# Mutational analysis of a minibinder against a DUF3291 protein

The target is a DUF3291 domain-containing protein. Its binding site is a largely helical surface on which aromatic side chains lie among charged ones.

Target sequence: MADAKMHLAELNVGRLAAPTDDPRVAEFMENLDRINGLGKRMPGFVWMMEGSGEPGTGNTEAKIDGDPLYVSNLTVWESVETLEQFVWGTVHKQFYARRQEWFEVLGEMHFVMWWVPVGHKPTLDEALERLEYLKAHGDSDHAFGWAHLTNASKWKDNRCAPVAAE

Starting minibinder, 77 residues: QLLSEREFLRLLRRWAQRQLDAVHAAYEASRAAAGDDEDDENAMTERELFAYEEEVQDRAYRMLRAYREERRRRRRR

Here is the predicted structure of the unmutated complex.
């Protein structure tokens, strides 16, 4: 672990279930833009990857795999605590309140965090490498989710049962 | 028999909703039991809640991906 001060990078990637001209997807994208605006005002916010600036496009211009339905959000925060405060106060409330709607607007969702030196602004390619690393290896200091930042062993034995096929 | 995608998504959403409701109920119960004791090691933290919510989403996505791969495989037959 370096003694140099580090910031926390975070990537969300989702795949929209329908194009942005679908009313439910459009509403989701407008809410995402509003949440991103609130995030920029939070204590401890450092940087966000800029999008096209068009409503409903998310905050990245680059398309993942050339697929126009992928949207991503890439941010940098001073610490886990500052990201946590933002998530608790805004993102979590929207997520839980609208839990019935998630799979109507998003067919995929992925999340990864990693440490970056102060001043570093990650690229989307860097973020996608961290995401693929997390998928391949699980939590590590290279790429992690929330469980890496907690004592996650308490609840892993209560894993969710698979959805019945029949 | 493979469910239609509409039927599969309905069941997946119901499953995910039940898991998220159970996680939140456990969170609320643990906070109520802890009262004002912020250092209670048995109380679920917000990070632990986020971790469990993330696991529910990851499992739902894996099930949806597996369903779509199987449906795609059957179309090629």
């Amino acid at each position: 672990m370096a003694d140099a001060k580090m910031h926390l990078a975070e990537l969300n990637v989702g795949r929209l279930a329908a194009p942005t001209d679908d009313p439910r997807v459009a509403e989701f994208m407008e809410n995402l833009d509003r949440i991103n605006g609130l995030g920029k005002r939070m204590p401890g916010f450092v940087w966000m990857m800029e999008g096209s600036g068009e409503p409903g496009t998310g905050n990245t211009e680059a398309k993942i795999d050339g697929d126009p339905l992928y949207v991503s959000n890439l941010t940098v925060w001073e610490s886990v605590e500052t990201l946590e405060q933002f998530v608790w106060g805004t993102v979590h409330k929207q997520f839980y309140a609208r839990r019935q709607e998630w799979f109507e607007v998003l067919g995929e969702m992925h999340f990864v965090m990693w440490w970056v030196p102060v001043g570093h602004k990650p690229t989307l390619d860097e973020a996608l490498e961290r995401l693929e690393y997390l998928k391949a290896h699980g939590d590590s200091d290279h790429a992690f989710g929330w469980a890496h930042l907690t004592n996650a062993s308490k609840w892993k034995d209560n894993r969710c049962a698979p959805v019945a096929a029949e | 028999q493979l469910l239609s995608e509409r039927e599969f998504l309905r069941l997946l959403r119901r499953w995910a909703q039940r898991q998220l409701d159970a996680v939140h109920a456990a969170y609320e119960a643990s906070r109520a039991a802890a009262g004002d004791d912020e250092d209670d090691e048995n109380a679920m933290t917000e990070r632990e809640l986020f971790a469990y919510e993330e696991e529910v989403q990851d499992r739902a996505y894996r099930m949806l991906r597996a369903y779509r791969e199987e449906r795609r495989r059957r179309r090629r037959r």

The binder presents two helices. Helix 1 lies along target Y96, R99, Q100 and F103, while helix 2 covers target V87, W88, H92 and W146 and forms salt bridges to E81 and E84. All structures and binding effects described here come from computation rather than experiment. Each variant is made from the running best, initially the starting design, and compared with it.

## L3F and F50S

The variant carrying L3F and F50S is inferior by the score. Binder L3 is a loop residue without a steady contact, whereas F50 on helix 2 rests against target E84, V87, W88, H92 and W146. Serine probably leaves this mostly nonpolar patch uncovered, but the variant cannot be placed reliably, and the two effects cannot be separated.

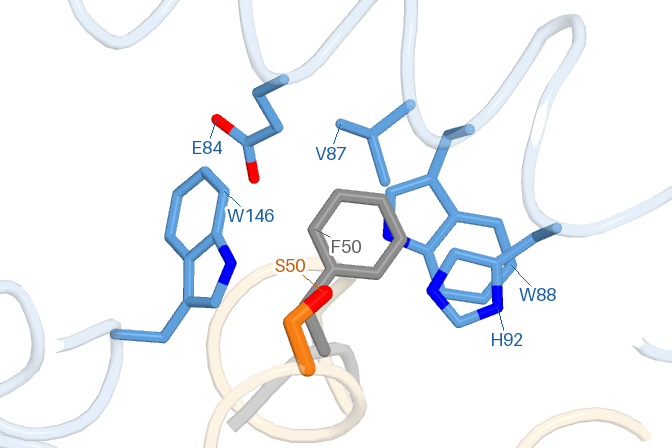
F50S beside target V87, W88, H92 and W146, with the old side chain gray, the new one orange and target residues blue. In every panel, a dashed line is a polar contact in that particular model; some don't hold up in repeat predictions, and the text doesn't count them.

## Q17V and A22R

Together, Q17V and A22R are predicted to boost binding greatly. On helix 1, V17 gives up glutamine's hydrogen bond to target Q100, still packs against R99 and Q100, and now reaches F103. Binder R22 only grazes target P162 and A164, where alanine had no steady contact.

The binder shifts, bringing its L20 onto target F103 and its A43 backbone into a hydrogen bond with target K154, while binder A60 leaves F103. Better nonpolar packing around that ring is a plausible explanation, although neither mutation is isolated. Both are carried forward.

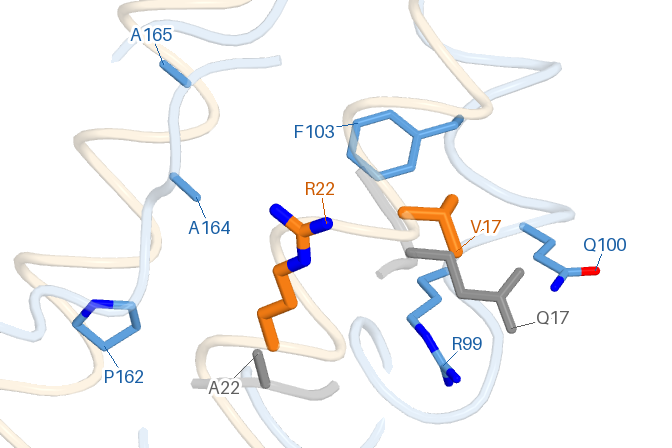
Q17V and A22R with target R99, Q100, F103, P162 and A164.

## R6P and E46F

Predicted binding is much weaker with R6P and E46F. Binder R6 has no steady partner, and E46 on helix 2 lies against target W88. Proline may disturb helix 1, but without a dependable pose, contacts cannot explain the loss.

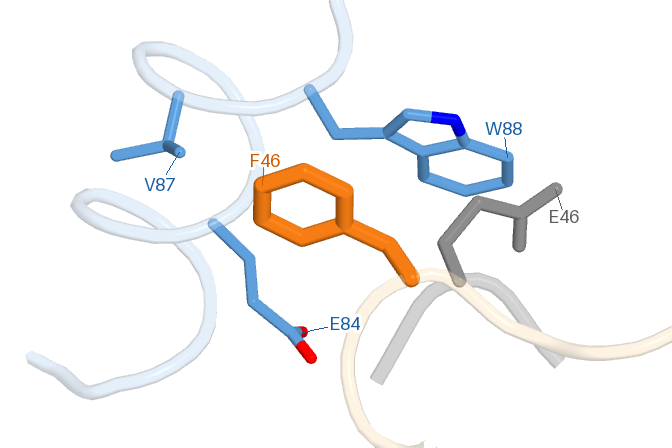
E46F near target E84, V87 and W88.

## E46F and Q57F

Pairing E46F with Q57F is predicted to diminish binding. The binder adopts a different pose: position 46 moves from target W88 to Q94 and F95, and position 57, also on helix 2, moves from target M109 to L38, R41, M42 and P43. The new packing apparently fails to compensate for the arrangement it replaces.

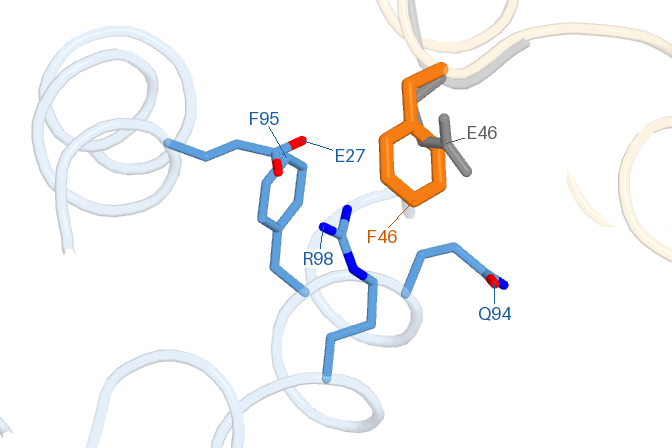
E46F with target E27, Q94, F95 and R98, the old binder being laid onto the new pose.

## D21W and E46V

The D21W and E46V variant is expected to be a much weaker binder. V46 keeps the contact with target W88. On helix 1, however, D21 loses its hydrogen bond to target Y96 and its salt bridge to R99, and tryptophan merely brushes Q100. Binder R13 and A16 also leave target F103. Losing the aspartate's polar pairing is a likely cause, though valine may contribute.

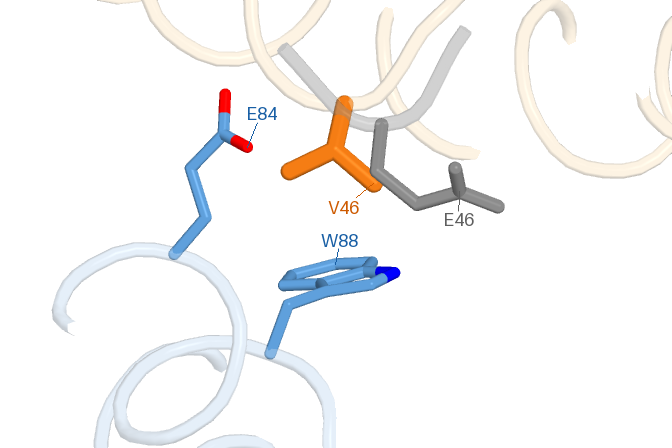
E46V beside target E84 and W88.

## N42D and E46F

N42D combined with E46F is far inferior by the score. In the running best, loop residue N42 makes only glancing contact with target K154, and binder E46 meets target W88. An aspartate might attract that lysine, but no reliable pose emerges to show such a pairing.

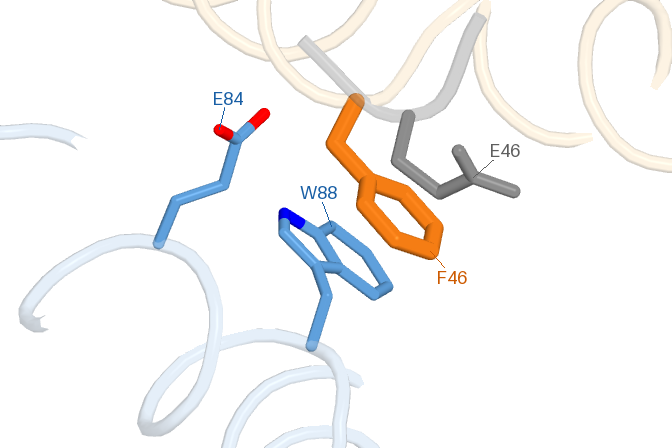
E46F with target E84 and W88.

## E46F

On its own, E46F is predicted to diminish binding sharply. The glutamate's packing against target W88 gives way to a complex that cannot be modelled with confidence, perhaps because a bulky ring does not fit there. This mutation could therefore account for the losses seen alongside R6P and N42D.

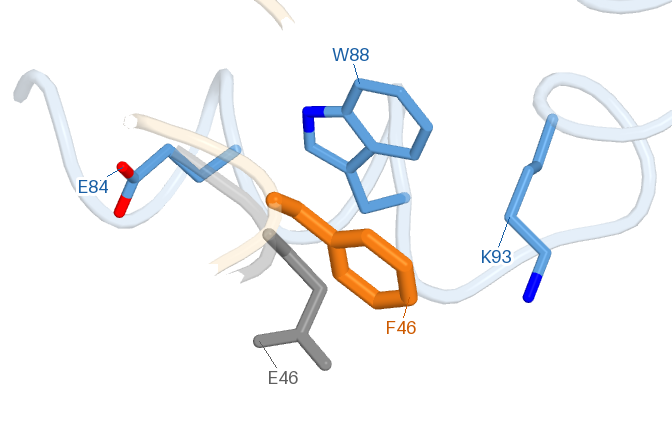
E46F near target E84, W88 and K93.

## Y27V and E48D

With Y27V and E48D, predicted binding is weaker. On helix 1, the small valine loses tyrosine's packing against target W88 and scarcely reaches W155. On helix 2, D48 retains the salt bridge to target K154 but exchanges T150 for W155. The pose shifts, and binder V17 and L20 leave target F103, suggesting that shorter side chains here can unsettle distant packing.

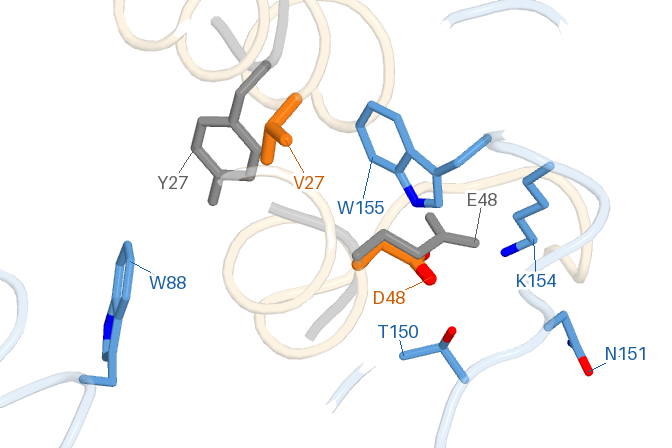
E48D and Y27V with target W88, T150, K154 and W155.

## R13F and R22W

The helix 1 pair R13F and R22W is inferior by the score. F13 meets target F103 and E104 just as arginine does, and binder W22 remains peripheral, skimming target R159. As the binder shifts, its A43 loses the hydrogen bond to target K154 and its R68 loses a salt bridge to target E108. The added rings seem to offer little in return.

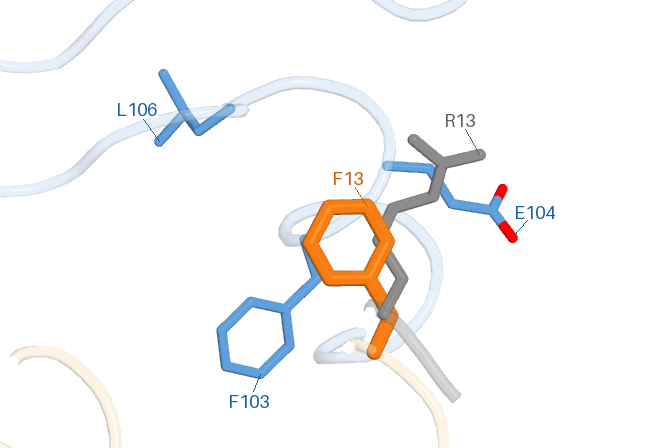
R13F beside target F103, E104 and L106.

## E54Q

The single mutation E54Q is predicted to boost binding. On helix 2, E54 packs against target G145 and W146 and hydrogen-bonds to the W146 backbone. Q54 keeps that bond, adds one to the backbone of target F111 and packs against F111 instead. An amide can both donate and accept hydrogen bonds, which probably suits these backbone groups better than a carboxylate does. This variant becomes the running best.

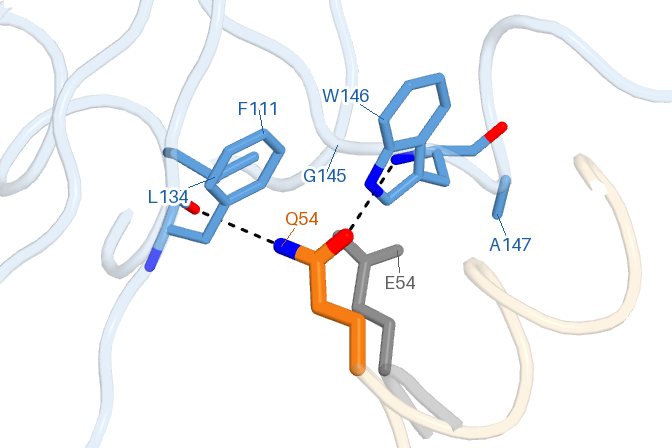
E54Q among target F111, G145, W146 and A147.

## L20Y and F50L

The variant with L20Y and F50L is expected to be a stronger binder. Y20 keeps target F103 and trades R99 for F95 and Y96, placing its ring among aromatic neighbours. Binder L50 retains target V87, H92 and W146 but releases W88, which gains a hydrogen bond from binder E46. Binder E48 also gains packing against target W155. Either mutation may supply the benefit, and both are carried forward.

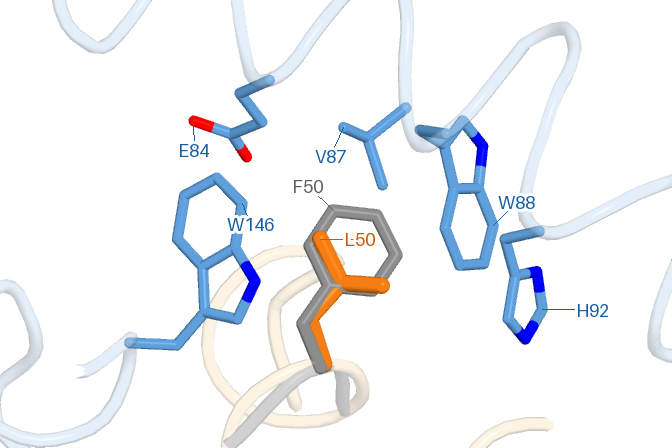
F50L among target V87, W88, H92 and W146.

## Y52W

Y52W leaves predicted binding essentially unchanged. On helix 2, tyrosine packs against target W155 and hydrogen-bonds to its backbone. Tryptophan loses the bond but extends the packing to target A161, P162 and V163. These changes may offset each other, and the running best keeps Y52.

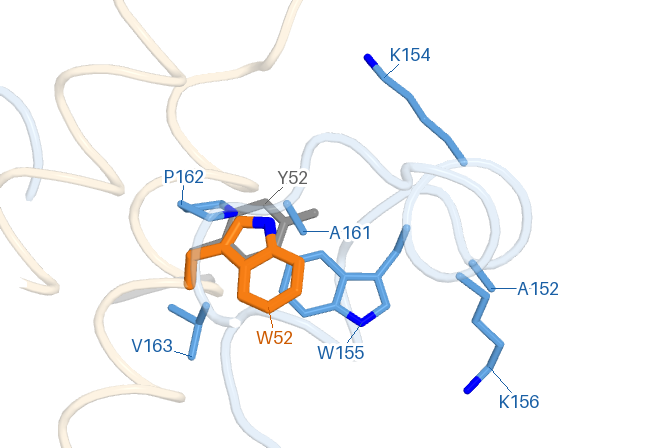
Y52W with target W155, A161, P162 and V163.

## R22A and E46P

R22A with E46P is about equal by the score and is not adopted. Binder position 22 stays marginal. P46 still packs against target W88, losing the hydrogen bond to it but also removing a negative charge near target E84. Proline is probably tolerated because it sits near the start of helix 2. Neither R22 nor E46 appears essential in this background.

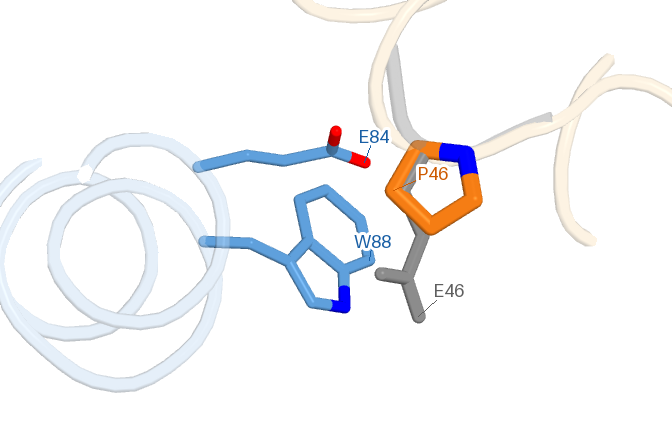
E46P beside target E84 and W88.

## N42D and R59E

Predicted binding holds level with N42D and R59E, and neither is retained. Binder D42 only brushes target R159. On helix 2, E59 loses arginine's hydrogen bond to the backbone of target C160, while binder M44 and Y52 gain packing on that cysteine, possibly compensating.

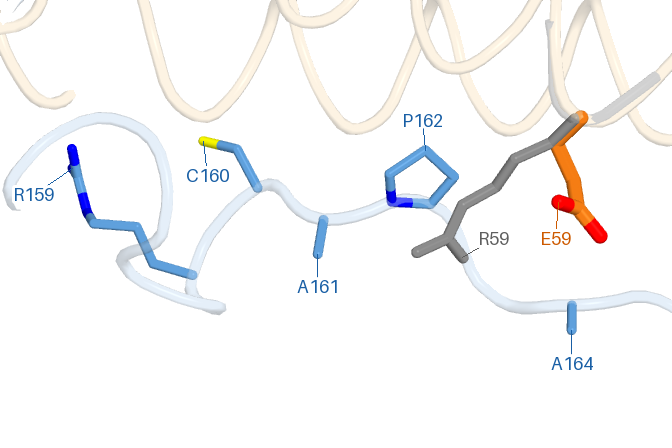
R59E near target R159, C160 and A161.

## E48S and L64K

Introducing E48S and L64K on helix 2 is predicted to diminish binding. E48 packs against target T150 and W155, hydrogen-bonds to W155 and forms a salt bridge with K154, whereas serine contacts only target A152. Binder K64 turns a faint contact with target E108 into a salt bridge, which apparently cannot replace the glutamate's network.

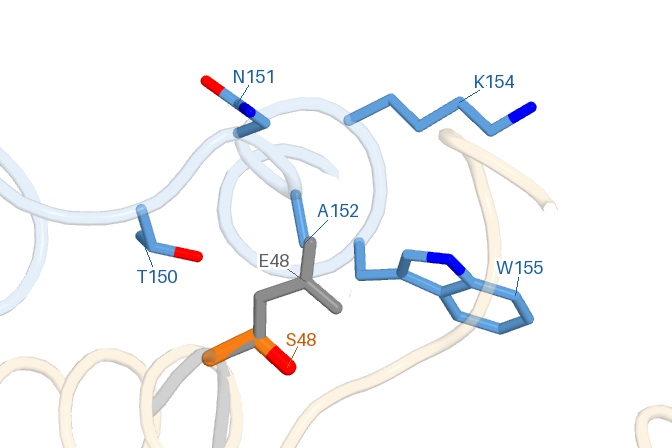
E48S with target T150, A152, K154 and W155.

## R47H and L50V

The R47H and L50V variant is far inferior by the score. On helix 2, R47 forms salt bridges with target E81 and E84 and a hydrogen bond to the L149 backbone. Histidine loses these, although it keeps the packing and hydrogen-bonds to E84. Binder V50 no longer reaches target H92, and the pose shifts. Lost charge pairing and reduced nonpolar reach may both matter.

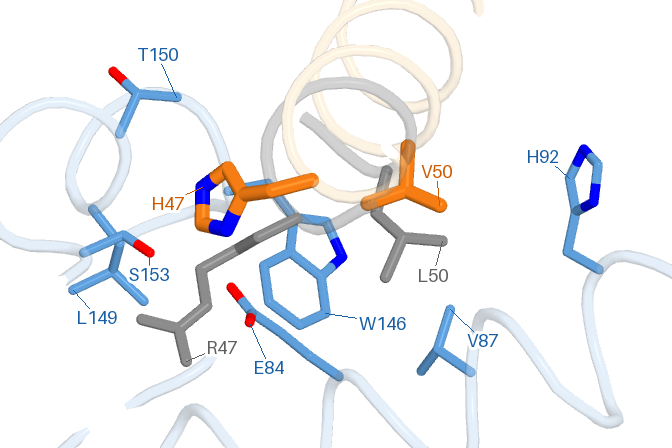
R47H and L50V with target E84, V87, H92, W146 and L149.

## H24Q

H24Q is expected to give a weaker binder. On helix 1, histidine hydrogen-bonds to target H92 and packs against H92 and Y96. Glutamine keeps only the Y96 contact, and binder L50 also loses target H92. The ring seems to supply a shape and bonding geometry that a flexible amide does not reproduce.

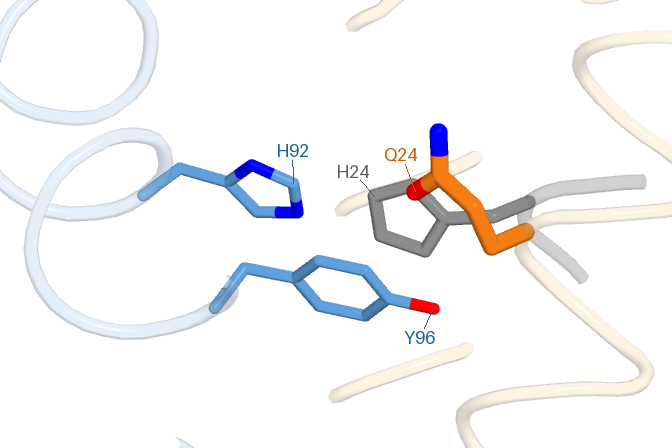
H24Q beside target H92 and Y96.

## Q17V, L20Y, A22R, F50L and E54Q combined

The overall best design carries these five mutations. It is far superior to the start by the score, and its interface is predicted with confidence.

Final sequence: QLLSEREFLRLLRRWAVRQYDRVHAAYEASRAAAGDDEDDENAMTERELLAYEQEVQDRAYRMLRAYREERRRRRRR

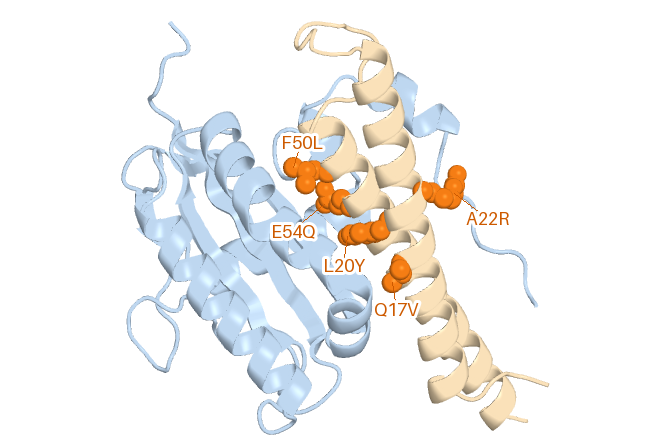
The final complex, with the target pale blue, the binder pale orange and side chains that differ from the start as orange spheres.

On binder helix 1, the predictions favor nonpolar coverage of target F95, Y96 and F103, supplied by V17 and Y20, although each is tested only alongside another mutation. They also favor histidine at binder position 24 against target H92 and, less directly, aspartate at 21 facing target Y96 and R99.

On helix 2, the clearest preference is for a neutral amide at position 54, bridging the backbones of target F111 and W146. Paired mutations suggest a hydrophobic residue of at least leucine's size at binder position 50, arginine at 47 for target E81 and E84, and glutamate at 48 for target K154 and W155. Binder positions 52 and 59 appear more permissive. The predictions argue against phenylalanine at binder position 46, against shortening the charged anchors, and against adding aromatic bulk at the expense of established polar contacts.